Nanobody substitutions and their predicted effects on binding

The target is a putative phage metallopeptidase domain-containing protein from Thermoprotei.

Target sequence: MPIYSEDHEAREMAIDIIRTLNDYFSHIDIDRVFFVRTRKSRSRAIARIHSLSTIWRYVLNEKPMYIIEVIDENFSSLDHEDKIKVLIHELLHIPKKFSGGLRPHGRYVNRYIVEKLYRIYSERRL

Starting nanobody, numbered sequentially along the chain: QWQLVESGGGLVQAGGSLRLSCTASGFTISTYPFAWYRQTAGNEREWVAFISFLGFPIYAKSVKGRFTISRDNAKNTVYLQMNSLKPEDTAVYYCATIKEDRGGYVGRFYWGQGTPVTVSS

Modelled complex:
């Protein structure tokens, strides 16, 4: 059975990414993005992003929010560069309106954009 | 048949603690979020706490810092740990989930029978 816990490492990395790439991620309200580390998962995914469904947001009268799930077995073995790229990829799914929806893979979320943003991130961190 | 059964309610003095359980049958809870609600006589049910299927909690302002919602998917059970109880926490407590259709735009509530909690001063 999967085990879930708060992911302080991923959160701190995401804060750093958002700050360093503010011109791309200024729309993200980090206080409404939550980070979960999943252990004992059978998933082949490295990370996933979730949002609260429309009906639950309505019933709870809550603002949009997102959960970035990091799969420990597949994430922990990555080097720092690849960990940053994984988190950049998940953050790209969050639309500019911060609407509670998710951008699909395609124009806004793809390997080319992730690699480009990582290069900019890396340059700005020097 | 989806069924939810609450337990763990009772009488407790102010400042005390109780742990409520909600056990599901007829489905596996692992992919469903859950909520606790409470109701006093003559009033509508009031939302108390929510937990996503990944275990991320959200709380009503009146209980934040005192109540903790959790889940144990292996036991098909959701919990509400209630600490620092006040007389105004006296209510019947219900757990609930929604069976969603159409990507979360339509859904049906499933409720337990409720478990009564009385907090004496």
């Amino acid at each position: 059975m999967p085990i879930y816990s708060e992911d302080h490492e991923a959160r701190e990395m995401a804060i750093d990414i958002i700050r360093t790439l503010n011109d791309y991620f200024s729309h993200i309200d980090i206080d409404r993005v939550f980070f979960v580390r999943t252990r004992k998962s059978r998933s082949r995914a490295i990370a996933r992003i979730h949002s609260l469904s429309t009906i639950w947001r309505y019933v709870l009268n809550e603002k949009p929010m997102y959960i970035i799930e990091v799969i420990d077995e597949n994430f922990s073995s990555l080097d720092h560069e690849d960990k940053i790229k994984v988190l950049i990829h998940e953050l790209l799914h969050i639309p500019k309106k911060f609407s509670g929806g998710l951008r699909p893979h395609g124009r806004y979320v793809n390997r080319y954009i992730v690699e480009k943003l990582y290069r900019i991130y890396s340059e700005r961190r020097l | 048949q989806w069924q939810l059964v609450e337990s763990g309610g009772g009488l407790v003095q102010a400042g005390g603690s109780l742990r409520l359980s909600c056990t599901a049958s007829g489905f596996t809870i692992s992919t469903y979020p859950f909520a606790w609600y409470r109701q006093t006589a003559g009033n509508e049910r009031e939302w108390v706490a929510f937990i996503s299927f990944l275990g991320f909690p959200i709380y009503a302002k009146s209980v934040k810092g005192r109540f903790t919602i959790s889940r144990d998917n292996a036991k098909n059970t959701v919990y509400l740990q209630m600490n620092s109880l006040k007389p105004e926490d006296t209510a019947v407590y219900y757990c609930a989930t929604i069976k969603e259709d159409r990507g979360g735009y339509v859904g049906r509530f499933y409720w337990g029978q409720g478990t009564p909690v009385t907090v004496s001063s």

All structures and outcomes here are computed rather than measured, so real binding may differ.

1. Is the G107M variant, altered in CDR3, predicted to bind the target worse than the starting design, which serves as the baseline? Yes, worse. Methionine adds a long side chain and removes glycine's backbone freedom, which might strain the loop. Neither version can be placed reliably on the target, however, so contacts cannot explain the result. G107 stays.

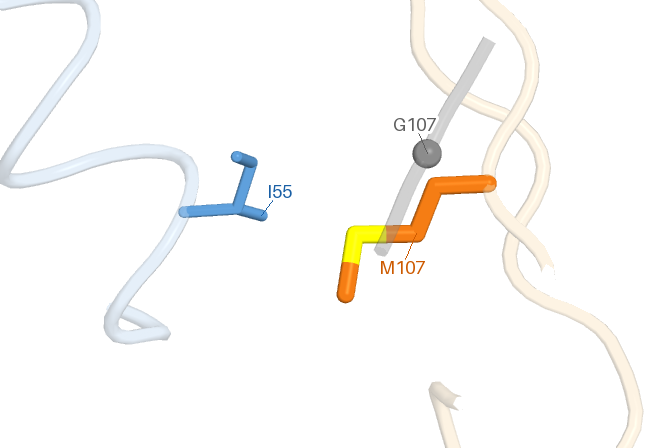
G107M with target I55, showing the old side chain in gray, the new one in orange and the target residue in blue. Only one of the repeated predictions is pictured each time, with dashes for its possible hydrogen bonds; the text goes by what most predictions agree on, which may be fewer bonds.

2. True or false: relative to the baseline, P33I in CDR1 is expected to favor binding. False; it is expected to disfavor binding. Exchanging proline's rigid ring for a branched hydrophobic side chain leaves the binding geometry uncertain, with no dependable contacts to compare. The substitution is dropped.

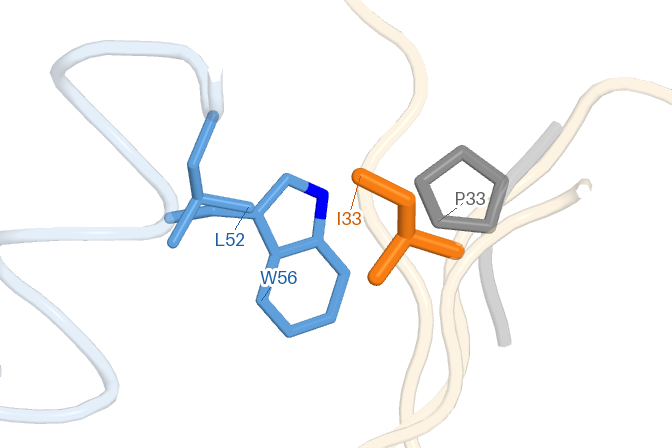
P33I with target L52 and W56.

3. What does I58T in CDR2 do to predicted binding? It impairs it. Threonine keeps isoleucine's branching but is smaller and carries a hydroxyl. Lost hydrophobic surface is a possible cause, though neither design is positioned clearly enough to show this. I58 is kept.

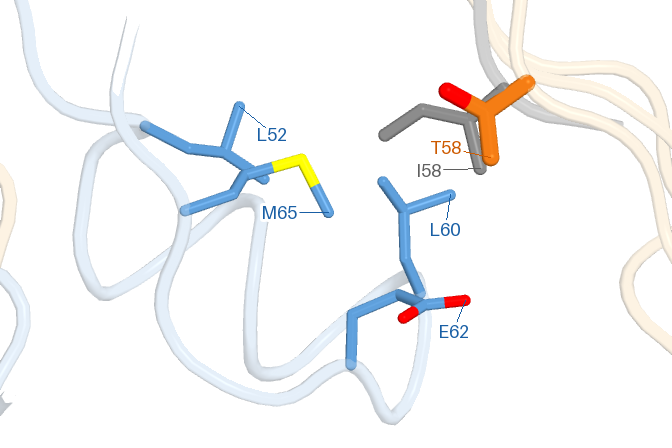
I58T with target L52, L60, E62 and M65.

4. True or false: with L54W in CDR2, the nanobody is modelled to bind less tightly than the baseline. False; predicted binding is roughly equal. The leucine version has no well-defined placement, whereas the tryptophan rests against V36 and I67 in the target's strands. There appears to be room for a large ring, but it brings no clear advantage, and the baseline stands.

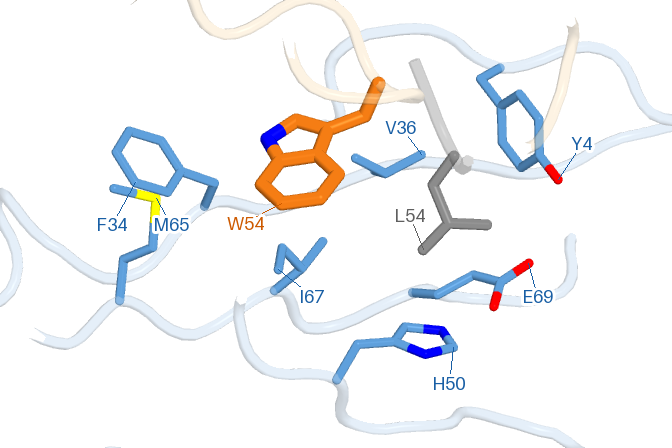
L54W with target Y4, F34, V36, H50, M65, I67 and E69.

5. Is P33N in CDR1 a gain, a loss or neutral for predicted binding? A large gain. The previously uncertain complex becomes well defined, with binder N33 against W56 in a target helix. Since isoleucine did worse here, removing proline is evidently not enough. Asparagine's compact, polar side chain may better suit the loop's shape or the space beside the tryptophan. This variant becomes the baseline.

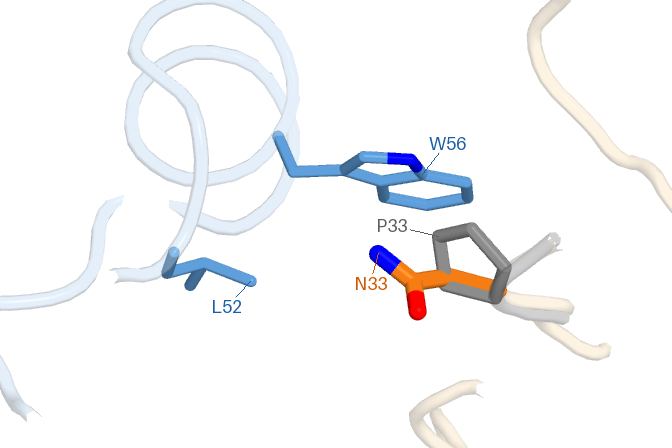
P33N with target L52 and W56.

6. Are I98M and Y105T, together in CDR3, expected to make binding worse? Yes, far worse. In the baseline, binder I98 lies against target I55 and W56, and binder Y105 against target T54. The variant has no reliable placement. A flexible methionine may fit the helix less snugly, or threonine may cover too little of it, but the two effects cannot be separated. Neither is kept.

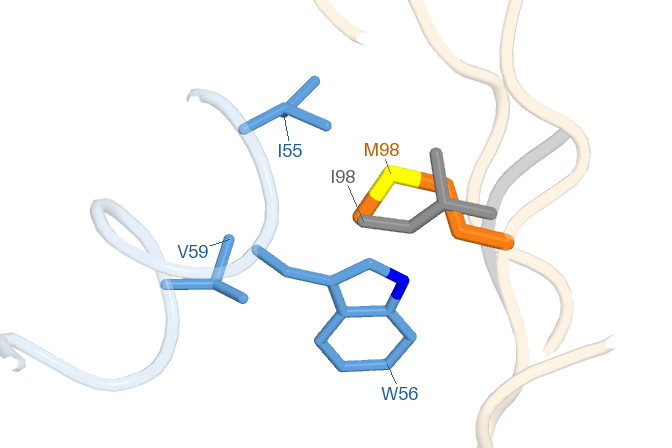
I98M with target I55, W56 and V59.

7. True or false: E100V in CDR3 is predicted to favor binding over the baseline. False; it is predicted to disfavor binding strongly. Binder E100 forms hydrogen bonds to target S53 and W56 while leaning on I55. Valine's side chain cannot make such bonds, which plausibly explains why the complex becomes uncertain. E100 remains.

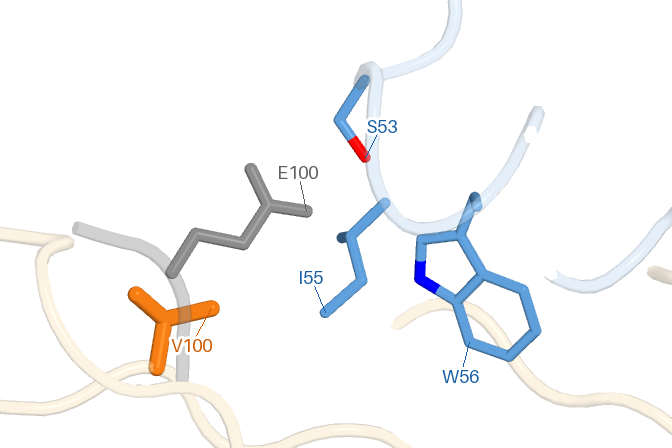
E100V with target S53, I55 and W56.

8. What do L54N in CDR2 and G107L in CDR3 jointly do to modelled binding? They impair it severely. Beforehand, binder L54 meets target Y4, H50 and E69, and binder G107 grazes target I55. Afterward, no arrangement is trustworthy. Asparagine gives up hydrophobic surface, while leucine adds bulk where methionine already fared poorly, so either could be responsible. Both are discarded.

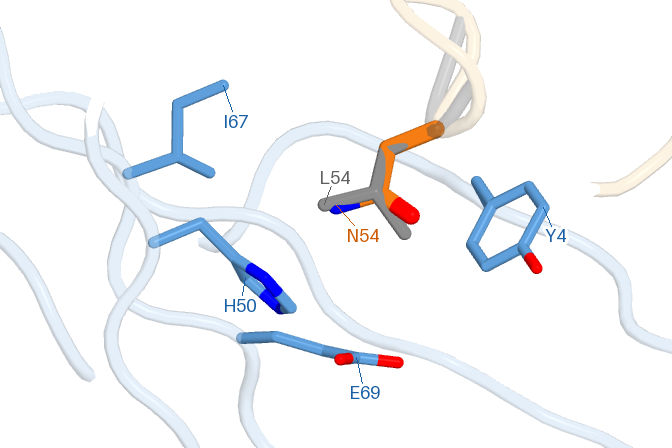
L54N, overlaid on the earlier design's pose, with target Y4, H50, I67 and E69.

9. True or false: the variant with N33M in CDR1 and T97I in CDR3 is predicted to bind less tightly than the baseline. True, much less tightly. Both original residues meet target W56, binder N33 directly and T97 only faintly, and the variant loses its defined position. Larger hydrophobic side chains may crowd that tryptophan, although neither substitution is tested alone. The baseline is unchanged.

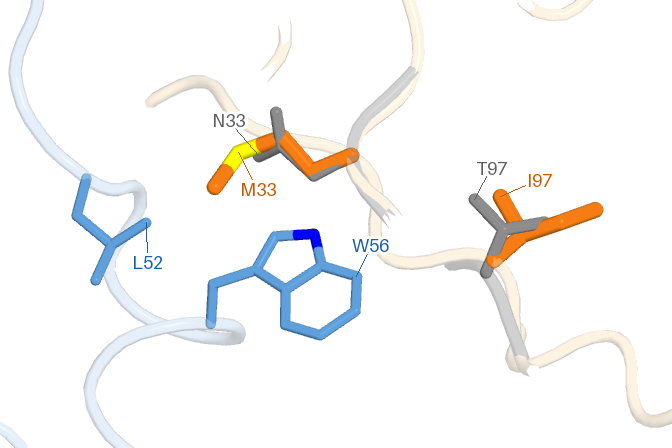
N33M and T97I, overlaid on the earlier design's pose, with target L52 and W56.

10. Does E100S in CDR3 count as a gain, a loss or neutral for computed binding? A large loss. With serine, as with valine, the nanobody cannot be placed with confidence. Serine can form hydrogen bonds but is probably too short to reach target S53 and W56 as glutamate does, and the missing charge may also matter. E100 is retained.

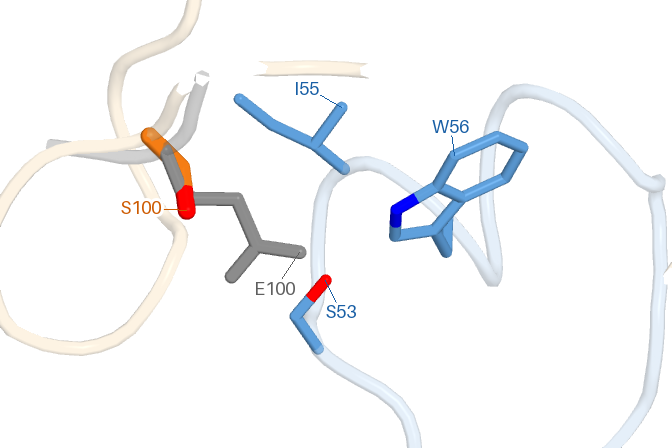
E100S with target S53, I55 and W56.

11. Is the variant with L54I in CDR2 and V106S in CDR3 expected to bind worse? No, better. Binder I54 keeps leucine's contacts with target Y4 and H50 but loses the one with E69. Binder S106 just brushes target I55, as valine did. These contacts do not explain the improvement, and neither substitution can be credited alone. Both enter the baseline.

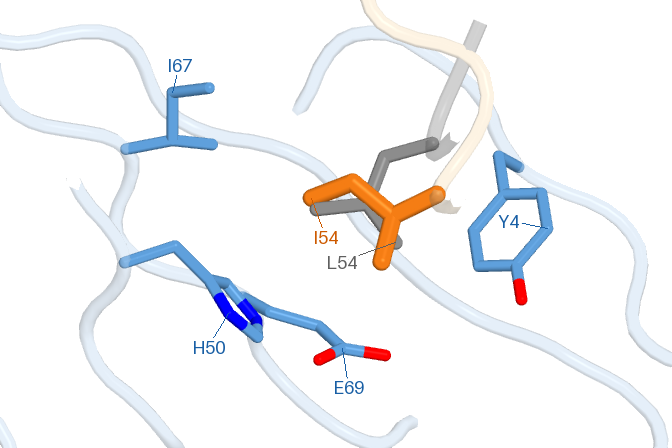
L54I with target Y4, H50, I67 and E69.

12. True or false: G104Y and Y105W, together in CDR3, are predicted to favor binding. False; predicted binding is far weaker. Binder G104 makes backbone-to-backbone hydrogen bonds with target T54 and I55, and binder Y105 rests on T54. Neither replacement holds a consistent contact. Binder I98 picks up target V59, but binder F53 and F56 lose target H50 and M65, respectively. The added bulk may displace the loop and shift CDR2 as well. The pair is rejected.

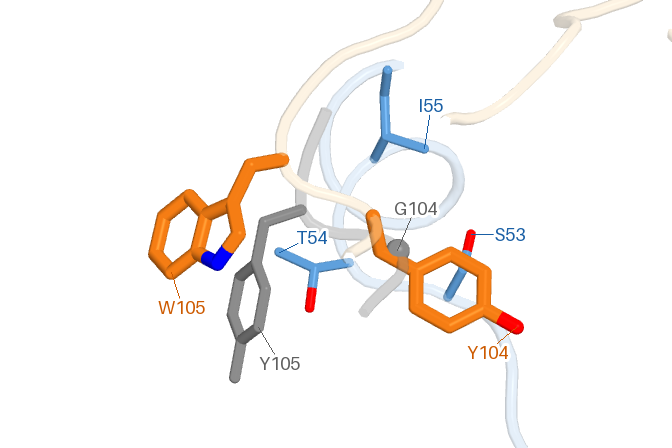
G104Y and Y105W with target S53, T54 and I55.

13. How does F56V in CDR2 affect predicted binding? It enhances it. Phenylalanine contacts target F34, M65 and I67, and valine keeps F34 and I67. Meanwhile, binder I54 trades target H50 for V36 and E69, and the binder's framework residue W47 reaches target E62. The smaller hydrophobic side chain may let its neighbors settle more comfortably against the target. F56V joins the baseline.

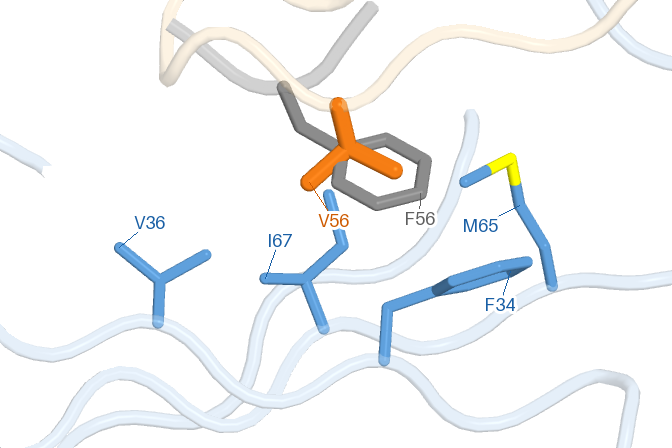
F56V with target F34, V36, M65 and I67.

14. True or false: with F53L in CDR2, the nanobody is expected to bind less tightly than the baseline. True, less tightly. Binder F53 sits against target H50, whereas leucine only skims target Y4. Binder I54 regains contact with H50, apparently without compensating. A flat aromatic ring may suit that histidine better than an aliphatic chain does. F53 stays.

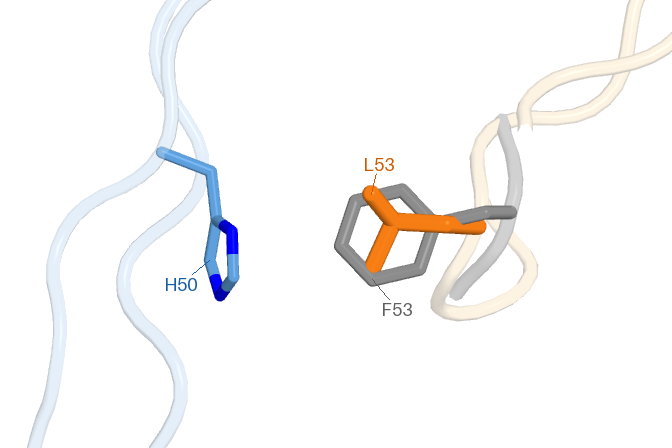
F53L with target H50.

15. Is F50W in CDR2 combined with I98T in CDR3 a predicted gain, a loss or neutral? A large loss. Binder F50 nestles among target L52, W56 and L60, and binder I98 covers target I55 and W56. With both replaced, the binding geometry becomes unclear. Tryptophan may be too large for this hydrophobic patch, or threonine too small and polar. Neither is carried forward.

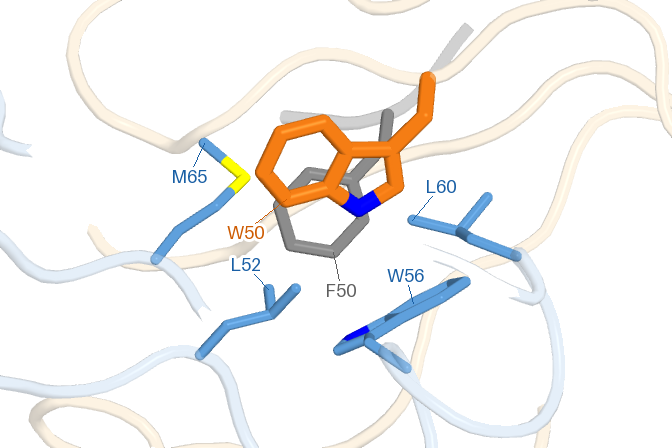
F50W with target L52, W56, L60 and M65.

The best design overall comes from trial 13. It carries P33N, L54I, F56V and V106S, and is predicted to bind far better than the start, with a well-defined interface.

Final sequence: QWQLVESGGGLVQAGGSLRLSCTASGFTISTYNFAWYRQTAGNEREWVAFISFIGVPIYAKSVKGRFTISRDNAKNTVYLQMNSLKPEDTAVYYCATIKEDRGGYSGRFYWGQGTPVTVSS

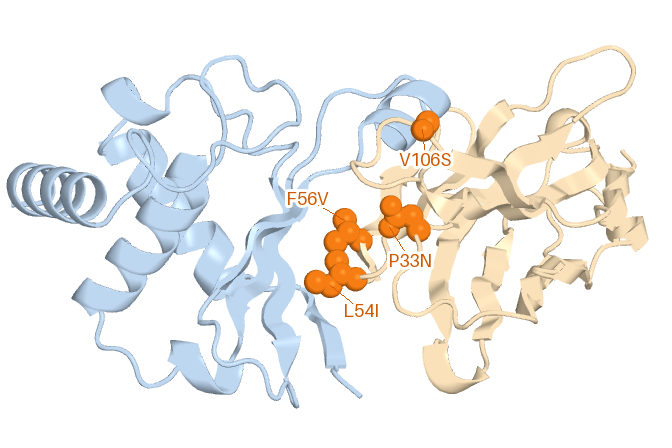
The whole final complex, with the target in pale blue, the binder in pale orange and the side chains that differ from the start as orange spheres.

The predictions favor a binder that fits closely around target W56 and its helix. That tryptophan is met by a compact, polar N33, a small A35 and the hydrophobic F50 and I98. Binder E100 supplies side-chain hydrogen bonds and G104 backbone ones. Aromatic residues cover the rest of the helix: binder Y105 on target T54, binder F109 on target V59, and binder W47 on target L60, whose backbone it also hydrogen-bonds.

Along the target's strands and the adjoining loop, the predictions favor a hydrophobic CDR2. This means an aromatic F53 against target H50, a branched I54 against target Y4, V36, I67 and E69, a small V56 against target F34 and I67, and I58 against target M65.

They disfavor shortening binder E100, removing the ring of F53, making I58 polar, placing proline or isoleucine at position 33, and enlarging G107. Paired substitutions also argue, less specifically, against replacing binder I98 or Y105 and against adding bulk at F50 or G104.